The target was the transcriptional regulator WhiB.

Target sequence: MLDSWRARAACQNVDPDLFFPVGTGAPALIQADEAKEICRGCPVREECLRWAMDDSRQVTGVWGGLREDERRALKRRDRRRADRAN

Starting minibinder: SEEEFRREFEEVDREVEELQRLVQAVIDSVSESDLSPRGKRAFQRLASIFQKIGRAEFLIAAGDLERALELEREVLRMIPDFEESKAIVLSD

Predicted structure:
């Protein structure tokens, strides 16, 4: 069942393969930049990122304007902040 | 039943996540441009598997778990193809 943020996502009208670049070279980074541009225009970008950042899931590709490696870096930063708050 | 569906989905998705890690590791270990024609074809098969997994993630995000499970079952049926393609790529 779609909830409200998923129904409004800009990427629903785009070929999903754009958001899953293959490899680590320049062509993959260029494709990721194209996907990020679509995410920048997305009205639910923050909701999408939050979904992908949930600790219970390990998704690949570009979600909410960030590559997988960028999301992993954010999770490490957020974990460090939570540890200091305890 | 709904409980049986959720249990199967969680089991299948866990296996697909493990396969995704393995596929990505092989893809990241080589450059397609350096491969022979046979190696390039095998690399493209790996890329296809990787992208099918991504499409399943899109379906999960959309809440369409029935279609996601169907696609993930298809991905798991491709494990022999992954193993063959991996061997070709790594021996190239």
């Amino acid at each position: 069942m779609l909830d409200s943020w998923r129904a409004r996502a800009a990427c629903q009208n785009v070929d999903p393969d754009l958001f899953f670049p293959v490899g680590t070279g320049a062509p993959a980074l260029i494709q990721a930049d194209e996907a990020k541009e679509i995410c920048r225009g997305c009205p639910v970008r923050e909701e999408c990122l939050r979904w992908a950042m949930d600790d219970s899931r390990q998704v690949t590709g570009v979600w909410g304007g960030l590559r997988e490696d960028e999301r992993r870096a954010l999770k490490r930063r957020d974990r460090r902040r939570a540890d200091r708050a305890n | 039943s709904e409980e049986e569906f959720r249990r199967e989905f969680e089991e299948v998705d866990r296996e697909v996540e493990e396969l995704q890690r393995l596929v990505q590791a092989v893809i990241d270990s080589v450059s397609e441009s350096d491969l022979s024609p046979r190696g390039k074809r095998a690399f493209q098969r790996l890329a296809s598997i990787f992208q099918k997994i991504g499409r399943a993630e899109f379906l999960i995000a959309a809440g369409d778990l029935e279609r996601a499970l169907e696609l993930e079952r298809e991905v798991l049926r491709m494990i022999p193809d992954f193993e063959e393609s991996k061997a070709i790529v790594l021996s190239d």

All structures and binding effects here were model predictions, and experiments might show something different.

The first candidate was A47I, in the binder's second helix, where the alanine rested against the target's V22. The predicted verdict was a large loss. With isoleucine, the binder could no longer be placed reliably on the target. The space beside that loop valine probably suited a methyl group but not a larger, branched side chain.

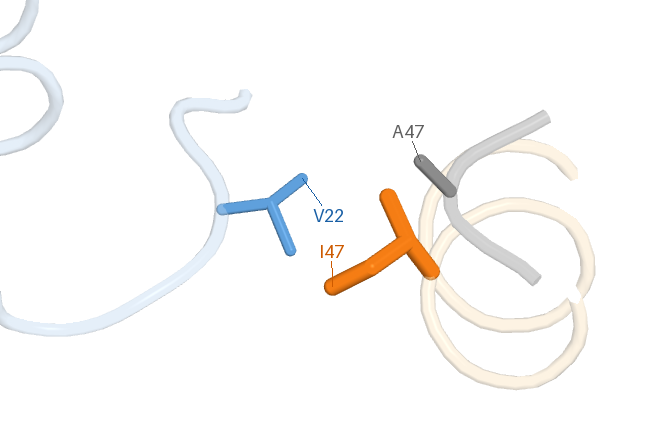
A47I beside the target's V22, with the old side chain in gray, the new one in orange and the target in blue. Throughout, dashed lines are the polar contacts of just the one model drawn; a bond that most other predictions lack is treated as absent in the text.

Next came F50L, at a binder phenylalanine that lay against F20, V22 and T60 in the target's loops. The prediction placed it far below the baseline, which was still the starting design. No dependable binding arrangement emerged. Leucine is also hydrophobic, so the ring's breadth and shape were likely needed to span those residues.

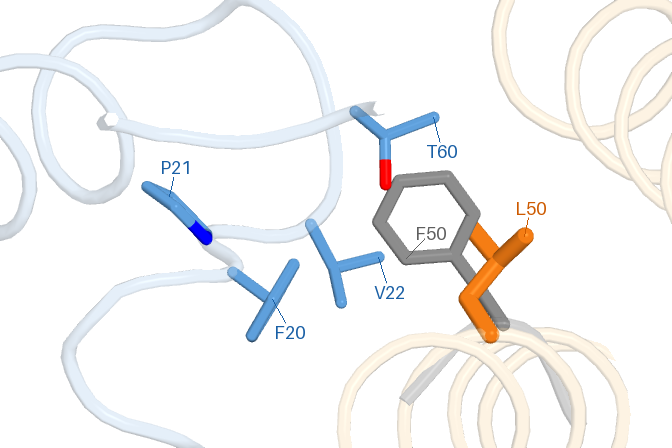
F50L laid onto the earlier design's pose, with the target's F20, P21, V22 and T60.

I27F took us to the binder's first helix, where the isoleucine also met the target's V22. Predicted binding worsened sharply. The position of the binder became uncertain, perhaps because a rigid ring could not fit where the more compact isoleucine had sat.

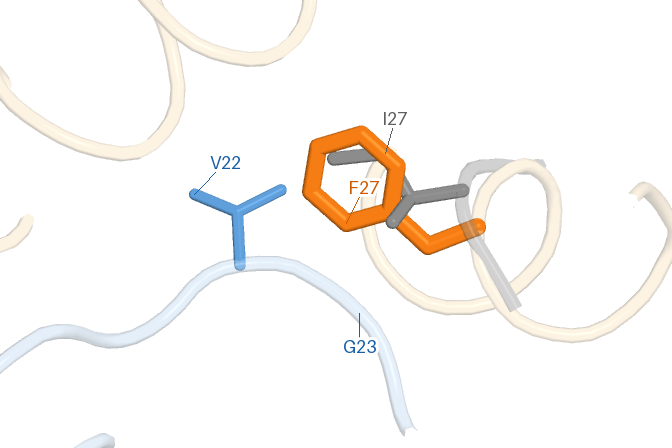
I27F overlaid on the earlier pose, near the target's V22 and G23.

D64I changed a binder loop aspartate that only grazed the target's M1. The computed verdict was a heavy loss. The complex had no well-defined geometry, and so faint an original contact did not explain that. Aspartate often supports turns that isoleucine adopts poorly, so the trouble may have been within the binder's own loop.

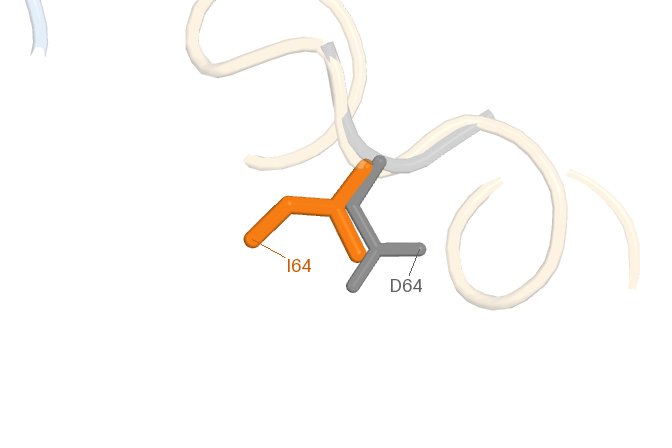
D64I laid onto the earlier pose, with no target residue near enough to draw.

With A61L we returned to the second helix. This binder alanine nestled against the target's W51 and W63, while its backbone made a hydrogen bond to the target's R6. Modelling put the candidate below the baseline. It gave no trustworthy placement, and a plausible reading was that the extra bulk kept the helix from settling near the tryptophans.

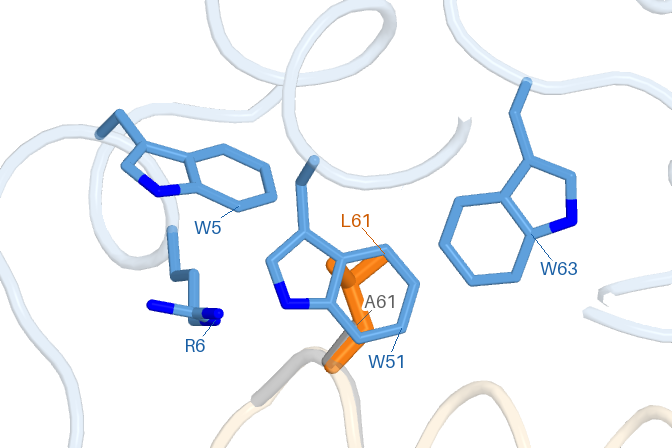
A61L superimposed on the earlier pose, among the target's W5, R6, W51 and W63.

L59Y, on the same helix, replaced a leucine that had no consistent contact with the target. Predicted binding held about level, and the mutation was not kept. The tyrosine found no regular partner either, suggesting that this position lay outside the working face of the helix.

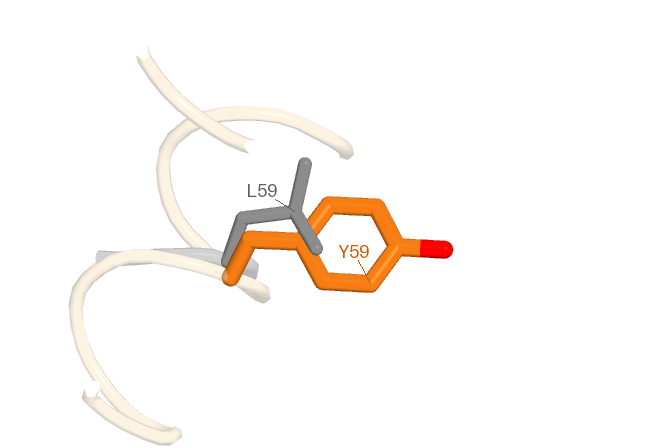
L59Y, with no target residue close enough to be shown.

G54Q gave a side chain to a second-helix glycine that lightly brushed the target's F20. The verdict from the prediction was a large loss. The binder had no convincing position afterward. Glutamine usually suits a helix better than glycine does, but here the absence of a side chain probably let the helix approach the target closely.

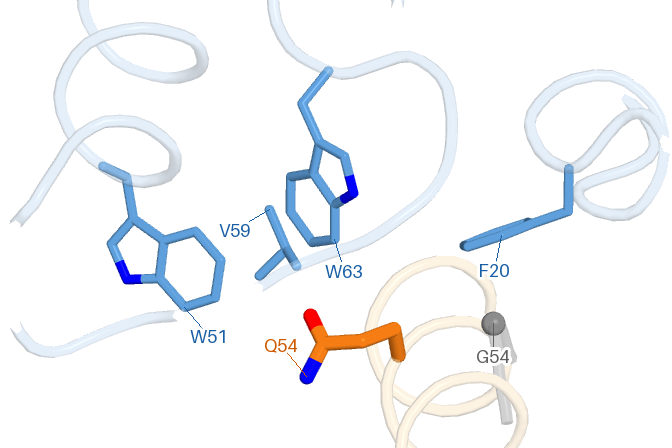
G54Q with the target's F20, W51, V59 and W63.

In the first helix, Q24Y replaced a glutamine in marginal contact with the target's T60 and E68. The calculation ranked it below the baseline. No reliable complex formed in the model, so there were no new contacts to inspect. An aromatic ring may have been harder to accommodate there than a slender, flexible amide.

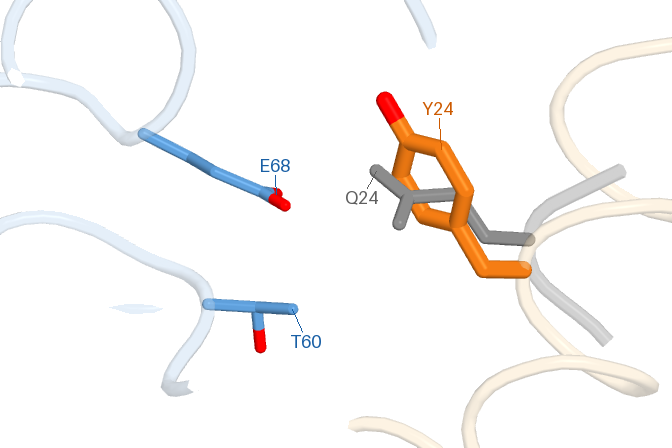
Q24Y beside the target's T60 and E68.

A62I enlarged a second-helix alanine that just reached the target's M1, L2 and R6. Expected binding worsened. The docking became uncertain, and those light contacts offered little explanation. Crowding near the target's N-terminus was one possibility, and isoleucine's weaker preference for helices was another.

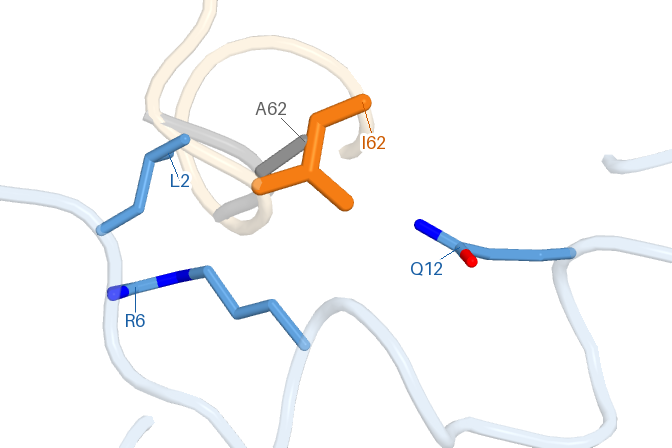
A62I with the target's L2, R6 and Q12.

F58A removed a ring from the second helix that had pressed against the target's P16, F19, F20 and W63. The modelled verdict was a steep loss. The binder no longer had a clear seat on the target, most likely because a methyl group left too much of this hydrophobic patch uncovered.

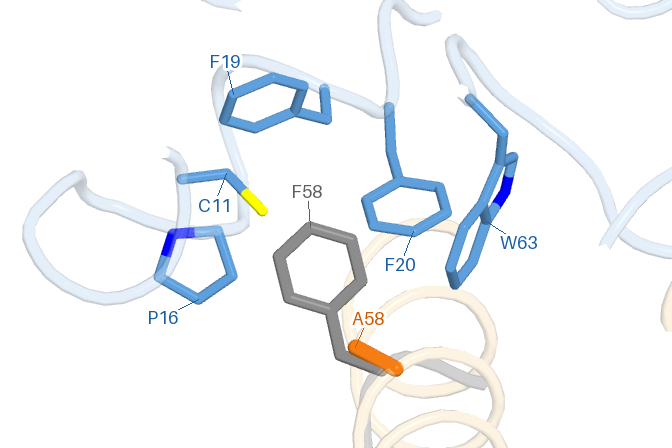
F58A laid onto the earlier pose, with the target's C11, P16, F19, F20 and W63.

F58M exchanged that same phenylalanine, with the same hydrophobic neighbours, for methionine. The prediction placed it above the baseline, and it became the new baseline. Methionine retained the target's P16, F20 and W63 but gave up F19. Nearby, the binder's R55 gained a salt bridge to the target's D15 and a contact with its P16. A long, flexible, nonpolar chain may have covered the patch while letting the helix settle more comfortably.

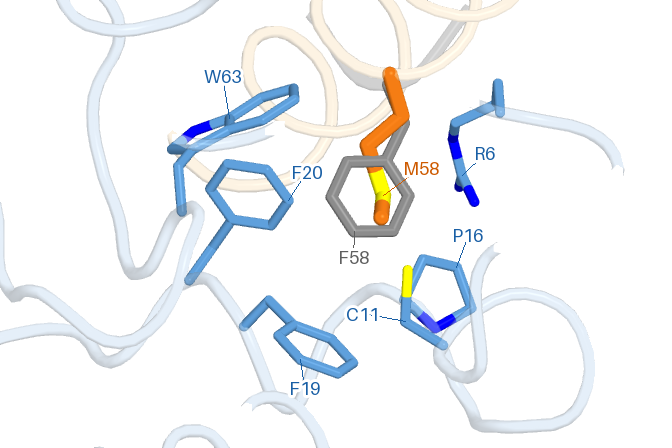
F58M among the target's R6, C11, P16, F19, F20 and W63.

F50L was then tried with M58 in place, the binder's F50 still bridging the target's F20, V22 and T60. Computed binding became much worse. Once again no credible arrangement appeared. Seeing this in both backgrounds strengthened the inference that the site needed more than leucine's smaller hydrophobic surface.

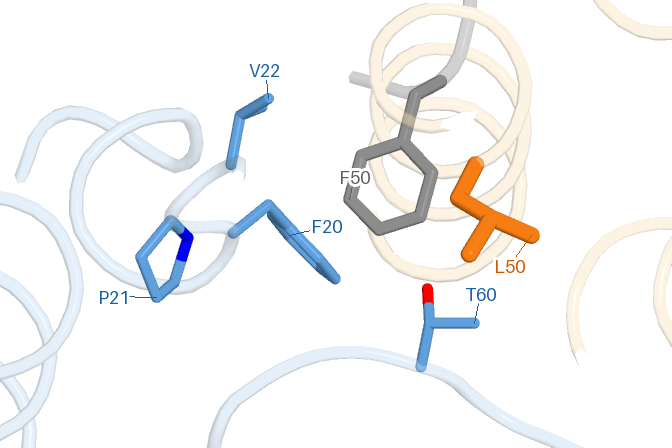
F50L with the target's F20, P21, V22 and T60.

D28N removed the charge from a first-helix aspartate that, in this baseline, only skimmed the target's T24. The predicted verdict was a gain, and the mutation was carried forward with F58M. Asparagine sat more fully against T24. Elsewhere, the binder's Q24 gained a hydrogen bond to the target's E68, while the binder's R55 lost its salt bridge to the target's D15. A neutral amide is easier to shield from water than a carboxylate, which may have favored the closer contact.

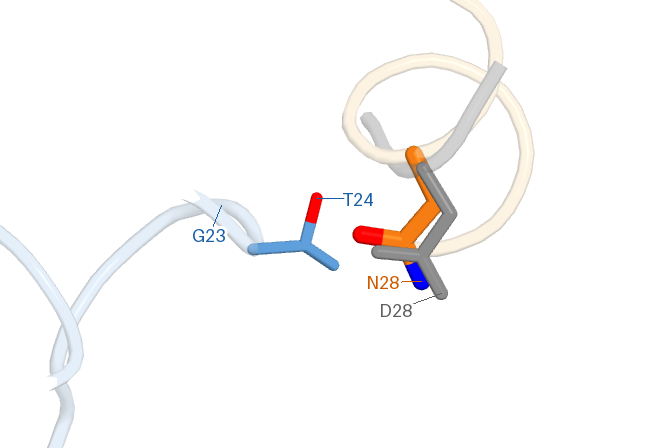
D28N beside the target's G23 and T24.

Q24W replaced the binder glutamine that now hydrogen-bonded to the target's E68. Modelling placed it far below the baseline. Tryptophan made only glancing contact with the target's P21 and E68, and the binder's F50 lost its contact with the target's F20. Taken with the tyrosine result, this suggested that large rings fitted badly here, in this case costing a polar bond and disturbing nearby packing.

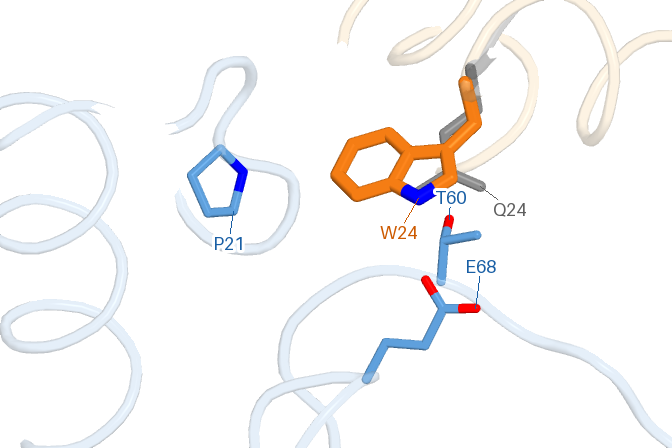
Q24W with the target's P21, T60 and E68.

G54M revisited the binder glycine lying just within reach of the target's F20. Predicted binding fell steeply. The binder adopted a different pose, with methionine against the target's E70, A73 and L74. Since polar glutamine and nonpolar methionine both fared badly, lack of room in the original arrangement was the likely common cause.

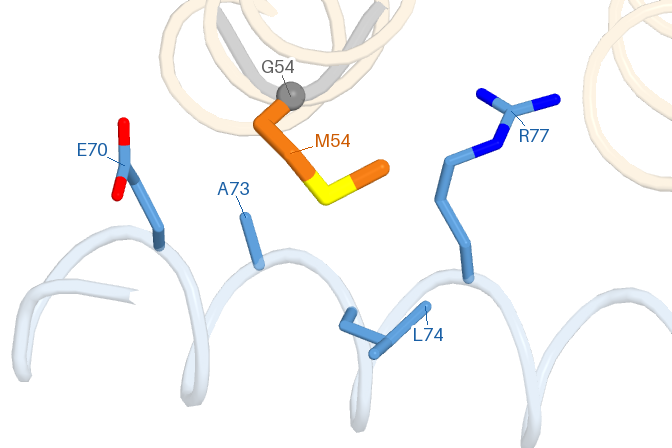
G54M with the old binder laid onto the new pose, near the target's E70, A73, L74 and R77.

E17L changed a first-helix glutamate with no persistent target contact. The computed verdict was neutral, so the baseline kept its glutamate. Leucine brushed the target's R57 and Q58. That target arginine also gained contacts with the binder's I60 and E57, including a salt bridge to the latter. These additions brought no clear benefit, and the contacts alone did not say why.

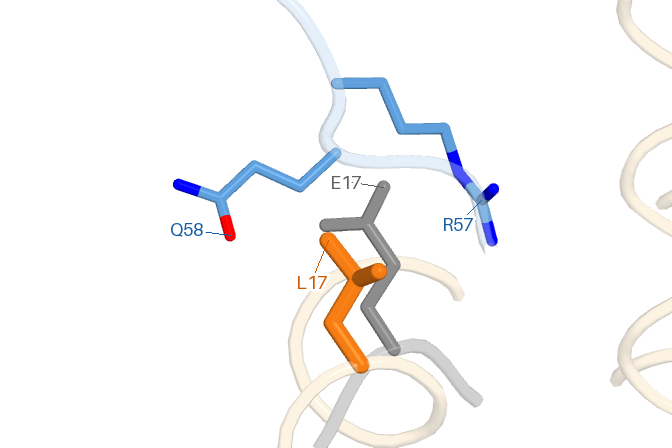
E17L near the target's R57 and Q58.

A61F put a ring on the binder alanine that touched the target's W51 and W63 and bonded through its backbone to the target's R6. The prediction ranked it below the baseline. Phenylalanine preserved those interactions and added packing against the target's W5, R6 and C48, so the contacts did not account for the drop. As with leucine, the bulk may have compromised the seating of the helix.

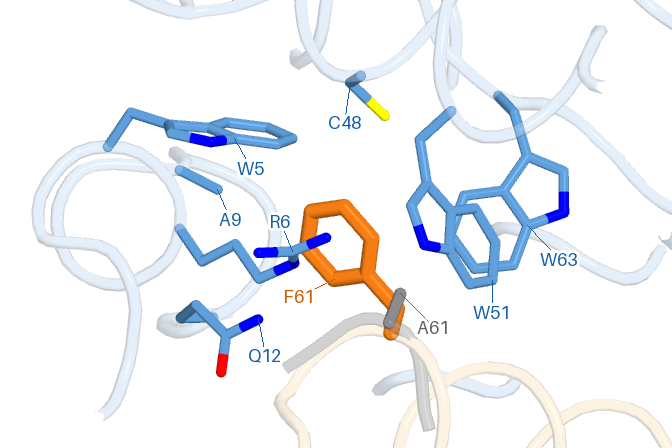
A61F among the target's W5, R6, A9, Q12, C48, W51 and W63.

E57D shortened a second-helix glutamate that leaned on the target's V59 and W63 and hydrogen-bonded to both the backbone and side chain of its T60. Predicted binding improved, and the mutation joined the baseline. Aspartate stayed against V59 and W63 but lost the bonds to T60, leaving the gain unexplained by contacts. Possibly the shorter chain fitted this close approach with less strain.

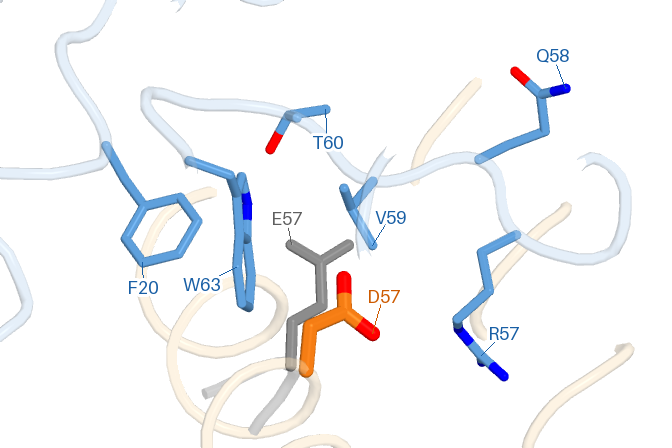
E57D with the target's F20, R57, Q58, V59, T60 and W63.

The best design overall was therefore F58M+D28N+E57D. It ranked far above the start in predicted binding, and its interface was modelled with confidence.

Final sequence: SEEEFRREFEEVDREVEELQRLVQAVINSVSESDLSPRGKRAFQRLASIFQKIGRADMLIAAGDLERALELEREVLRMIPDFEESKAIVLSD

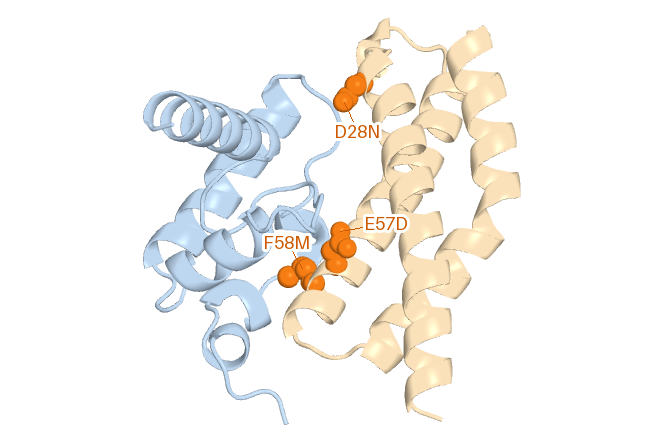
The whole final complex, with the target in pale blue, the binder in pale orange and the side chains changed by F58M+D28N+E57D as orange spheres.

So what did WhiB want from a binder? The predictions favored a closely fitted hydrophobic face. The binder's I27, F43, A47 and F50 gathered around the target's V22, with a preference for isoleucine over a ring at 27, a small side chain at 47, and a ring over leucine at 50. Binder position 58 needed enough nonpolar length to cover the target's P16, F20 and W63, and flexible methionine did best of the residues tried. The binder's I60 and A61 continued that face onto the target's W51.

Among the binder's polar positions, the predictions favored a neutral amide at 28, the shorter acid at 57, and glutamine at 24 to reach the target's E68. In the final model, the binder's Q51 also bonded to the target backbone at D17 and F20, its R55 paired with the target's D17, and its D13 and E17 paired with the target's R57. Of those supporting residues only the binder's E17 was varied, with little predicted effect.

The main thing to avoid was added bulk where the binder came close to the target: a side chain at G54, larger residues at A47, A61 or A62, or rings at 24 and 27. Trimming position 58 to alanine and putting isoleucine in place of the binder's loop D64 were also costly. Across these candidates, a side chain's size and shape were a better guide to predicted binding than how many target residues it touched.